The target was an acylphosphatase from Alphaproteobacteria, a small enzyme that hydrolyses acyl phosphates. The site lay mainly on its helices and a neighbouring strand, and the binder was a nanobody of 123 residues.

Target sequence: MTAHRTAHVLIHGRVQGVSFRAWTQHQAQLHGLKGWVRNRRDGTVEAVFSGPEDLVKVMLKACHEGPGGSRVEKVEILDQGDPDHDFSSRFEIRETA

Starting nanobody: EVQLLESGGGEVQPGGSLRLSCAASGFTVGDDYMSWYRQAPGKQREWVSVITDSEHIVYAESVKGRFTISRDNAKNTLYLQMSSLRAEDTAVYYCAKEERSESNGVETSRDYWGQGTLVTVKP

A model of the two together, with the target as the first chain:
Amino acid sequence: MTAHRTAHVLIHGRVQGVSFRAWTQHQAQLHGLKGWVRNRRDGTVEAVFSGPEDLVKVMLKACHEGPGGSRVEKVEILDQGDPDHDFSSRFEIRETA
Amino acid sequence: EVQLLESGGGEVQPGGSLRLSCAASGFTVGDDYMSWYRQAPGKQREWVSVITDSEHIVYAESVKGRFTISRDNAKNTLYLQMSSLRAEDTAVYYCAKEERSESNGVETSRDYWGQGTLVTVKP
Repeated sequence: MTAHRTAHVLIHGRVQGVSFRAWTQHQAQLHGLKGWVRNRRDGTVEAVFSGPEDLVKVMLKACHEGPGGSRVEKVEILDQGDPDHDFSSRFEIRETA
Repeated sequence: EVQLLESGGGEVQPGGSLRLSCAASGFTVGDDYMSWYRQAPGKQREWVSVITDSEHIVYAESVKGRFTISRDNAKNTLYLQMSSLRAEDTAVYYCAKEERSESNGVETSRDYWGQGTLVTVKP
């Protein structure tokens, strides 16, 4: 029985201006995950990944590699509260915050 | 001691098929995340597919629909069935065992690798 997990992360490094958000959306959809990704004004990429825990873990490892041209230095897991969010059926790219 | 031994590589014509095997020892294949990677000459190693301990499977877009990852827990062996092979699939293919951990808000993993098996798709 696979647990459901929602992971809220900040991705640090050279991660903006390198198609990171589009790459993340594509990867999350490949993994069957819901959630969203956005740029932060502090230079990080912020994301939420929601779905089966094992696939969330696969997605978190993928984030360490990122797309070509990126250099990921850290994937920081933020508060893992149970959001029980009603995410859309598609993984979204949200506005910069 | 974790050991991974890939086999099944060889030369094949375009459109052909090969089945790669990864015999594992020192751990139980079904208890871990197992992956295939490949590295073409002069290129960076790229991820191909993963099967999780819960048997969820993900493929890279470039191989989805052509490659099938599977495992046989009784034989402690991971497989990659490759079909509709193309010249760009030419690479050394690696089996990987991926250990996962998260500690103090940071995700980490430790990967164990085999020595690889060469697949050559003739032009």

All structures and outcomes here are a model's predictions, plausible but untested by experiment.

At the start, the binder's CDR1 and CDR2 loops gathered around target D54 and V58, while CDR3 reached from target K61 and H64 to the strand carrying I77. Each variant was made from the best design so far, called the parent, and compared with it. Edits always refer to binder residues.

## Variant 1: G105R

G105R, in CDR3, was about level with the parent by the score. Arginine kept the glycine's backbone hydrogen bond to target I77 and added a salt bridge to target D79, while binder Y33 lost its bond to the backbone of target D54. The new charge pair brought no net benefit, and glycine stayed.

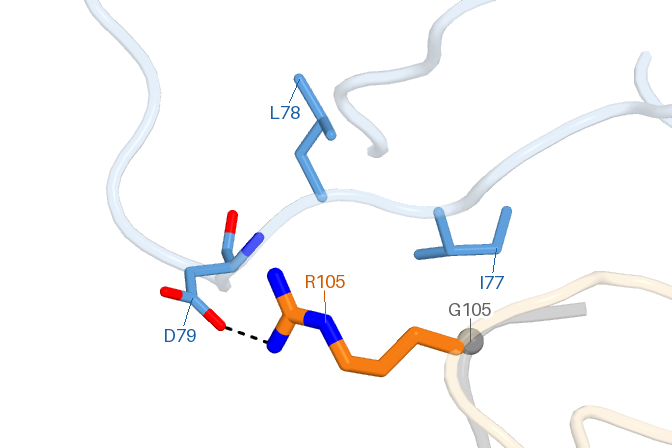
G105R beside target I77, L78 and D79, with the old residue gray, the new side chain orange and target residues blue. These views use one predicted model apiece and draw its polar contacts as dashes; some don't hold up in repeat predictions, and the text doesn't count them.

## Variant 2: E107F

E107F, also in CDR3, was far superior by the score. Glutamate had rested against target L60 and I77 and hydrogen-bonded to H64. Phenylalanine lay against target L60, K61, H64 and V75, and its backbone paired with that of V75. This largely nonpolar patch between helix and strand probably suited a ring better than a carboxylate, which is costly to remove from water.

Elsewhere, binder Y37 and E98 gained a hydrogen bond and a salt bridge, respectively, to target K61. Binder Y33 traded some packing for a hydrogen bond to target D54, and binder S54 let go of target T2. This variant became the parent.

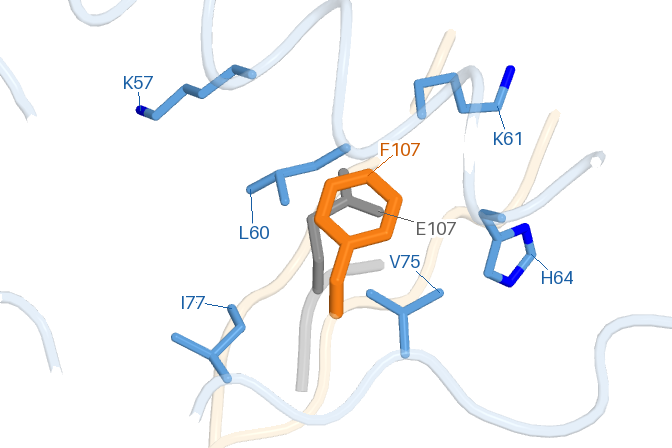
E107F among target L60, K61, H64, V75 and I77.

## Variant 3: F107R

Putting arginine at the same position, F107R, gave a far inferior score. Where phenylalanine had spanned helix and strand, the model could no longer place the binder reliably. With both charged residues well behind the ring, the patch appeared to prefer a hydrophobic side chain. F107 was kept.

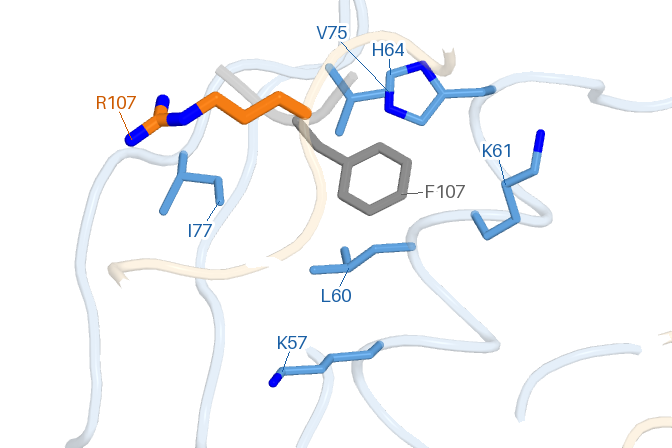
F107R with target K57, L60, K61, H64 and V75.

## Variant 4: V106I

The CDR3 edit V106I left the score essentially unchanged. Valine had leaned on target K74; the longer isoleucine also reached target E76, and binder E98 gained packing against target K61. The extra contact made little difference, so the parent remained.

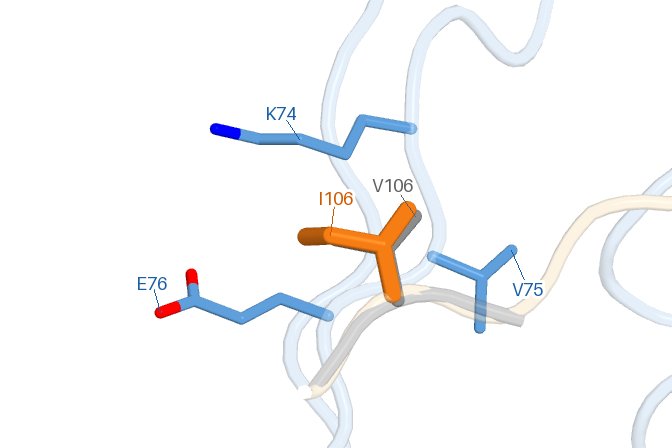
V106I alongside target K74, V75 and E76.

## Variant 5: T52H

With T52H in CDR2, the design was greatly inferior by the score. Threonine had both touched and hydrogen-bonded to target D54, whereas the histidine variant had no dependable docked arrangement. A bulky ring may have been unable to reproduce the small hydroxyl's close fit. Threonine stayed.

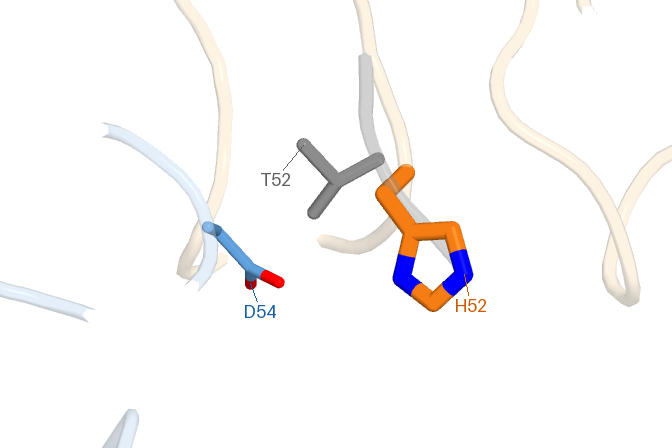
T52H near target D54, laid onto the parent's pose.

## Variant 6: Y33K

Y33K, in CDR1, scored as far inferior to the parent and was dropped. Tyrosine had hydrogen-bonded to target D54 and lain against K57. With lysine, the binding geometry was too uncertain to assign contacts. Losing the ring and bringing a positive charge near target K57 could both have contributed.

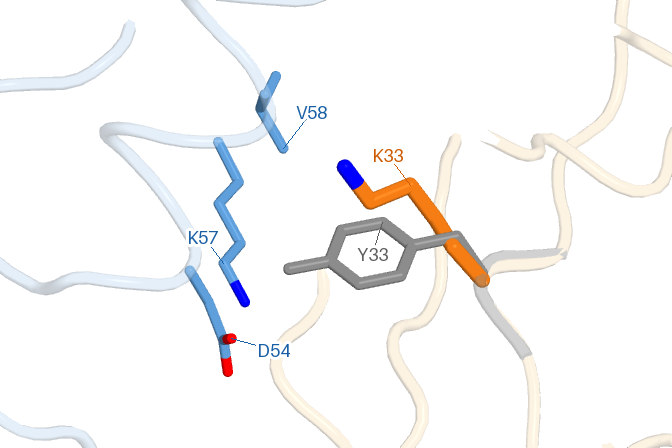
Y33K overlaid on the parent's pose, with target D54, K57 and V58.

## Variant 7: E102D and D111E

Together, the CDR3 edits E102D and D111E were inferior by the score. The shortened residue 102 kept its salt bridge to target R5 and its contact with I77. The lengthened residue 111 still paired with target K61 and no longer sat near the like charge of E65.

However, hydrogen bonds from binder Y33 to target D54 and binder Y37 to target K61 disappeared, while binder Y33 and H56 gained packing. These mixed changes did not clearly explain the result or single out either edit. Neither was kept.

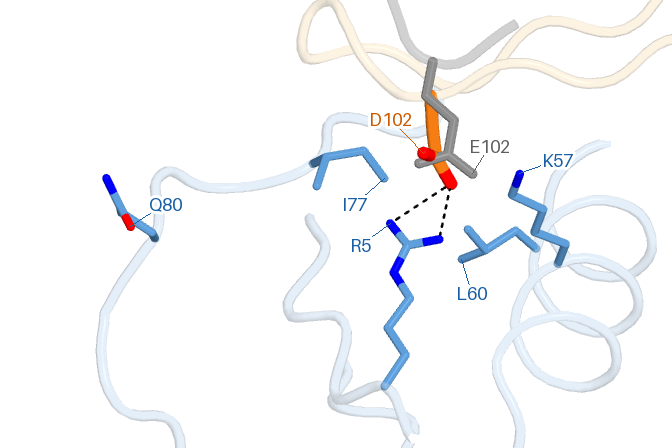
E102D with target R5, K57, L60, I77 and Q80.

## Variant 8: T52V and G105E

Pairing T52V in CDR2 with G105E in CDR3 made the design far inferior by the score, and both were discarded. In the parent, T52 had hydrogen-bonded to target D54, and G105 to the backbone of target I77. No trustworthy complex emerged for the variant. Valine has threonine's shape but lacks its hydroxyl, and glutamate adds charge while restricting a flexible backbone, so either could have been responsible.

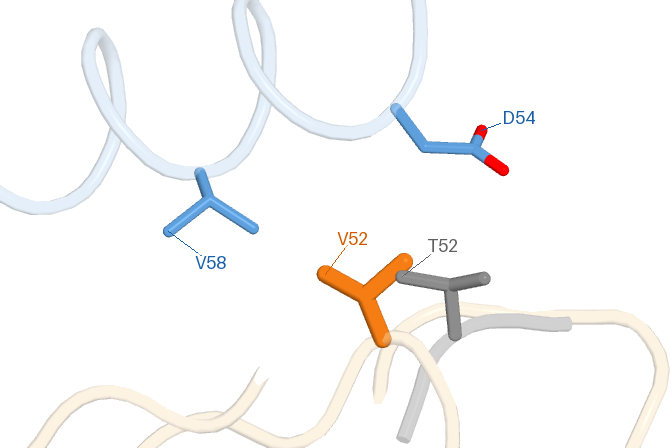
T52V beside target D54 and V58.

## Variant 9: Y33R

By the score, Y33R was far inferior. Tyrosine's contacts with target D54 and K57 gave way to an uncertain placement of the whole binder. As with lysine, a flexible positive side chain seemed a poor replacement for the ring, despite the acidic target residue nearby. Y33 was retained.

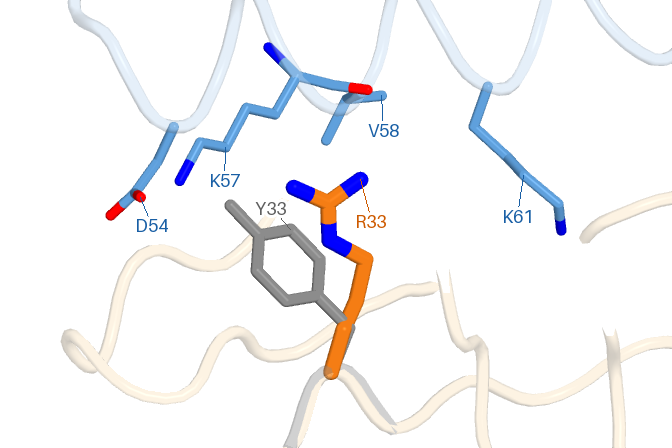
Y33R laid onto the parent's pose, near target D54, K57, V58 and K61.

## Variant 10: S109P

S109P, in CDR3, proved superior by the score and was carried forward. Serine had touched target K61, and proline lay against both K61 and H64. Its ring may have helped by offering more nonpolar surface or by steadying the loop.

Elsewhere, binder H56 gained a hydrogen bond to target D54, while binder Y33 exchanged its own for packing against target D54 and V58. Binder R100 lost contact with target K61.

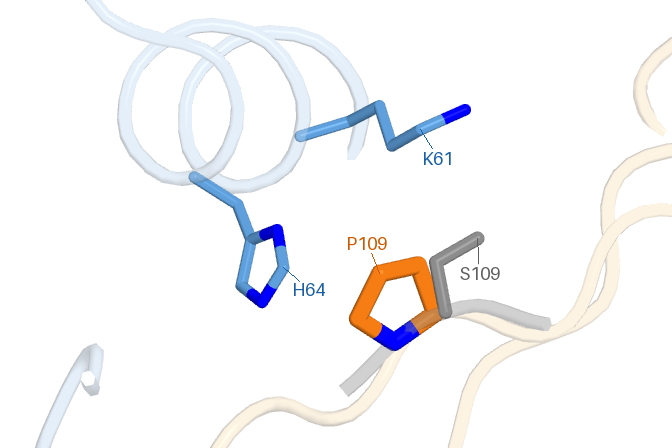
S109P next to target K61 and H64.

## Variant 11: V106P

The variant carrying V106P was far inferior by the score. Valine had rested on target K74, but with proline the model found no convincing way to dock the binder. The flanking binder residues, G105 and F107, both made backbone hydrogen bonds to the target strand, and proline's restricted geometry may have disrupted that pairing. The parent stood.

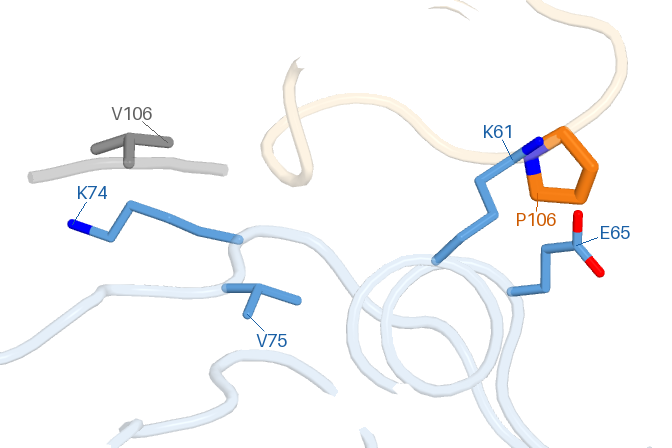
V106P superimposed on the parent's pose, with target K61, E65, K74 and V75.

## Variant 12: H56S and F107I

H56S in CDR2, combined with F107I in CDR3, was inferior by a wide margin in score. Serine kept the hydrogen bond to target D54 and contact with L55, but lost histidine's packing against P52 and D54. Isoleucine still touched target L60, V75 and I77 and paired with the V75 backbone. It lost the ring's packing against target K61 and H64, although its backbone bonded to H64.

Binder Y37 and R100 also lost hydrogen bonds, to target E65 and K57 respectively. Reduced packing by the smaller side chains was a plausible cause, but their effects could not be separated. Neither edit was kept.

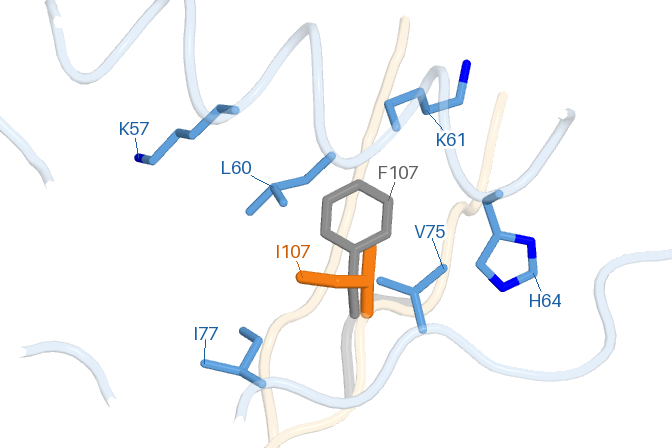
F107I among target L60, K61, H64, V75 and I77.

## Variant 13: R100F and V106I

The CDR3 pair R100F and V106I yielded a superior score, and both entered the parent. Arginine had touched target K57 and hydrogen-bonded to its backbone; phenylalanine lay against both K57 and K61. Isoleucine again extended the contact from target K74 to E76. Binder Y37 lost its bond to target E65, and binder F107 its contact with target H64.

Because V106I alone had been neutral in an earlier parent, R100F was the likelier contributor. Lysines have long hydrocarbon stems, which a ring can cover without adding another positive charge.

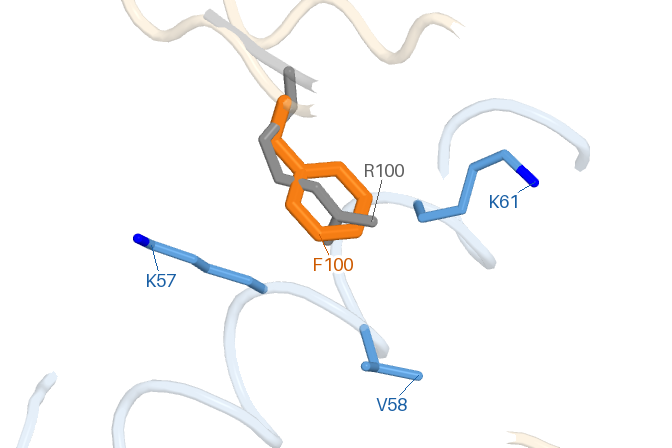
R100F beside target K57, V58 and K61.

## Variant 14: V50L

V50L, in CDR2, came out inferior by the score. Both side chains touched target V58, but with leucine the binder's own V58 lost contact with target L30. The extra bulk may have nudged this face of the nanobody away from the target. Valine stayed.

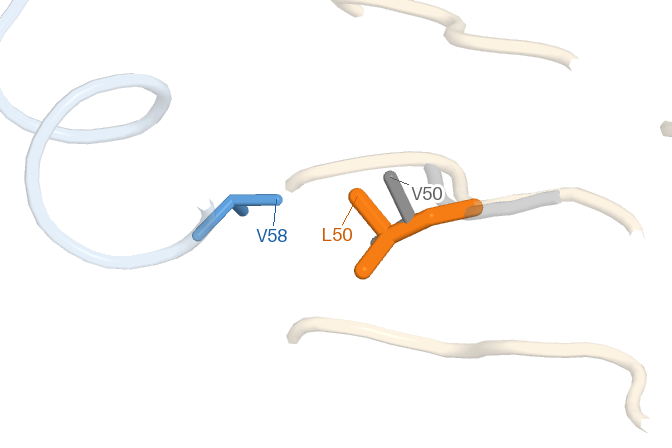
V50L next to target V58.

## Variant 15: Y33L

The score for Y33L was inferior to the parent's. Tyrosine had sat against target D54 and V58, which leucine only grazed. Hydrophobic character alone was apparently insufficient without the reach and flat face of a ring, and tyrosine was kept.

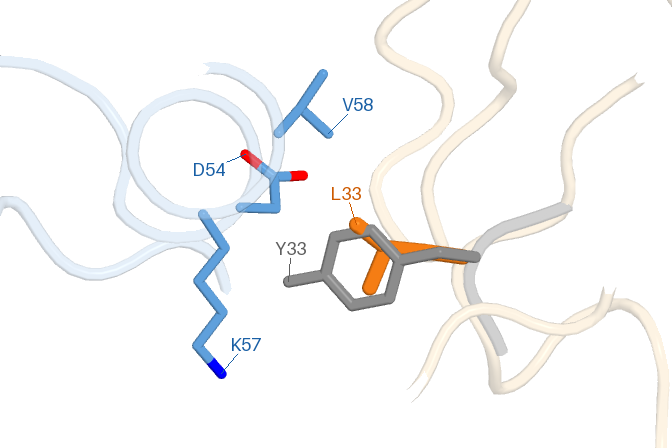
Y33L with target D54, K57 and V58.

## Variant 16: P109T

P109T was comparable to the parent by the score. Threonine kept proline's contact with target K61 but not with H64, while binder F107 picked up packing and a backbone hydrogen bond to that histidine. This may have compensated, and it suggested that proline's rigidity was not essential. The parent kept P109.

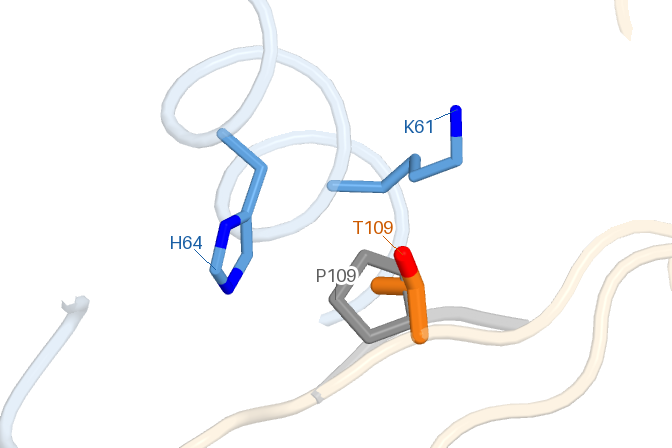
P109T beside target K61 and H64.

## Variant 17: Y33F and S103Y

Y33F in CDR1 and S103Y in CDR3 together roughly matched the parent's score. Phenylalanine preserved the packing against target D54 and V58 and added K57, while residue 103 made no lasting target contact as either serine or tyrosine. The ring at 33 therefore seemed more important than its hydroxyl, although Y33F was not tested alone. Neither edit was adopted.

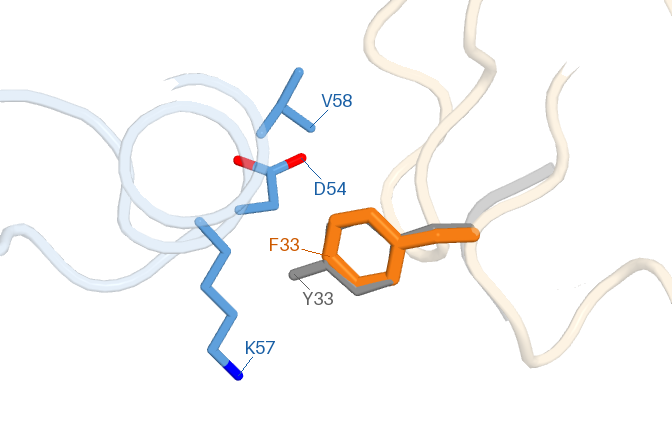
Y33F near target D54, K57 and V58.

## Variant 18: S54N

The score hardly moved with S54N in CDR2. In this parent, serine hydrogen-bonded to target T2, whereas asparagine only brushed target T2 and D54. That bond near the end of the target chain appeared dispensable. The parent was unchanged.

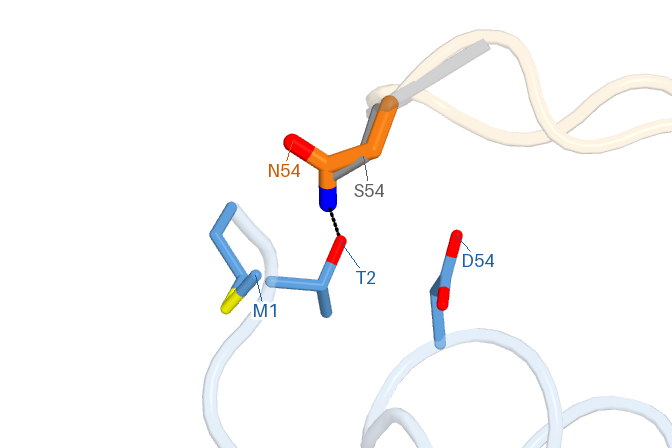
S54N with target M1, T2 and D54.

## Variant 19: E102D and P109A

Combining E102D and P109A in CDR3 was inferior by the score, and neither was kept. Aspartate preserved the salt bridge to target R5 and contact with I77. Alanine touched target K61 but lost proline's contact with H64, and binder F107 gained target H64 while losing I77. Both variants containing E102D were inferior, which hinted that side-chain length mattered there, but that edit was never isolated.

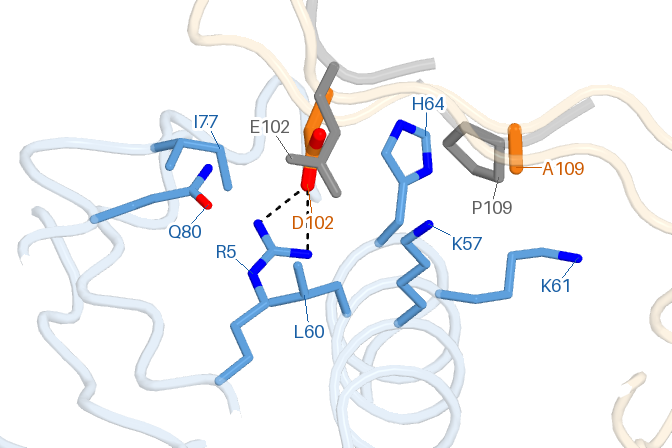
E102D and P109A with target R5, K61, H64 and I77.

## The resulting design

The best design was variant 13, carrying R100F, V106I, E107F and S109P. It was far superior to the start by the score, and its interface was predicted with confidence.

Final nanobody: EVQLLESGGGEVQPGGSLRLSCAASGFTVGDDYMSWYRQAPGKQREWVSVITDSEHIVYAESVKGRFTISRDNAKNTLYLQMSSLRAEDTAVYYCAKEEFSESNGIFTPRDYWGQGTLVTVKP

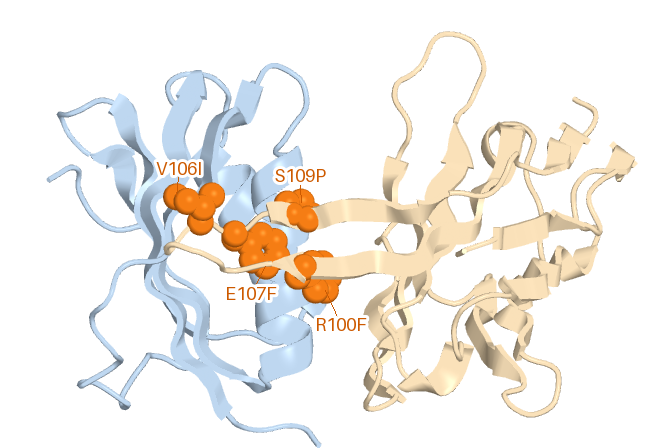
The whole final complex, with the target pale blue, the binder pale orange and side chains that differ from the start as orange spheres.

## What this target wants from a binder

The predictions favored a CDR3 that laid nonpolar surface across helix and strand. The clearest preference was for phenylalanine at binder 107, against target L60, K61, V75 and I77. Another at binder 100 probably helped by covering target K57 and K61. Proline was preferred to serine at binder 109, with threonine about as good as proline. Around these contacts, the backbones of binder 105 and 107 paired with the target strand, binder E102 met target R5, and binder Y37, E98 and D111 engaged target K61.

Around target D54 and V58, the predictions favored an aromatic ring at binder 33, compact valine at 50 and threonine at 52, with less direct support for histidine at 56. They argued against charge at binder 107, positive residues or leucine at 33, added bulk at 50 or 52, and proline at 106, between the residues that paired with the target's backbone.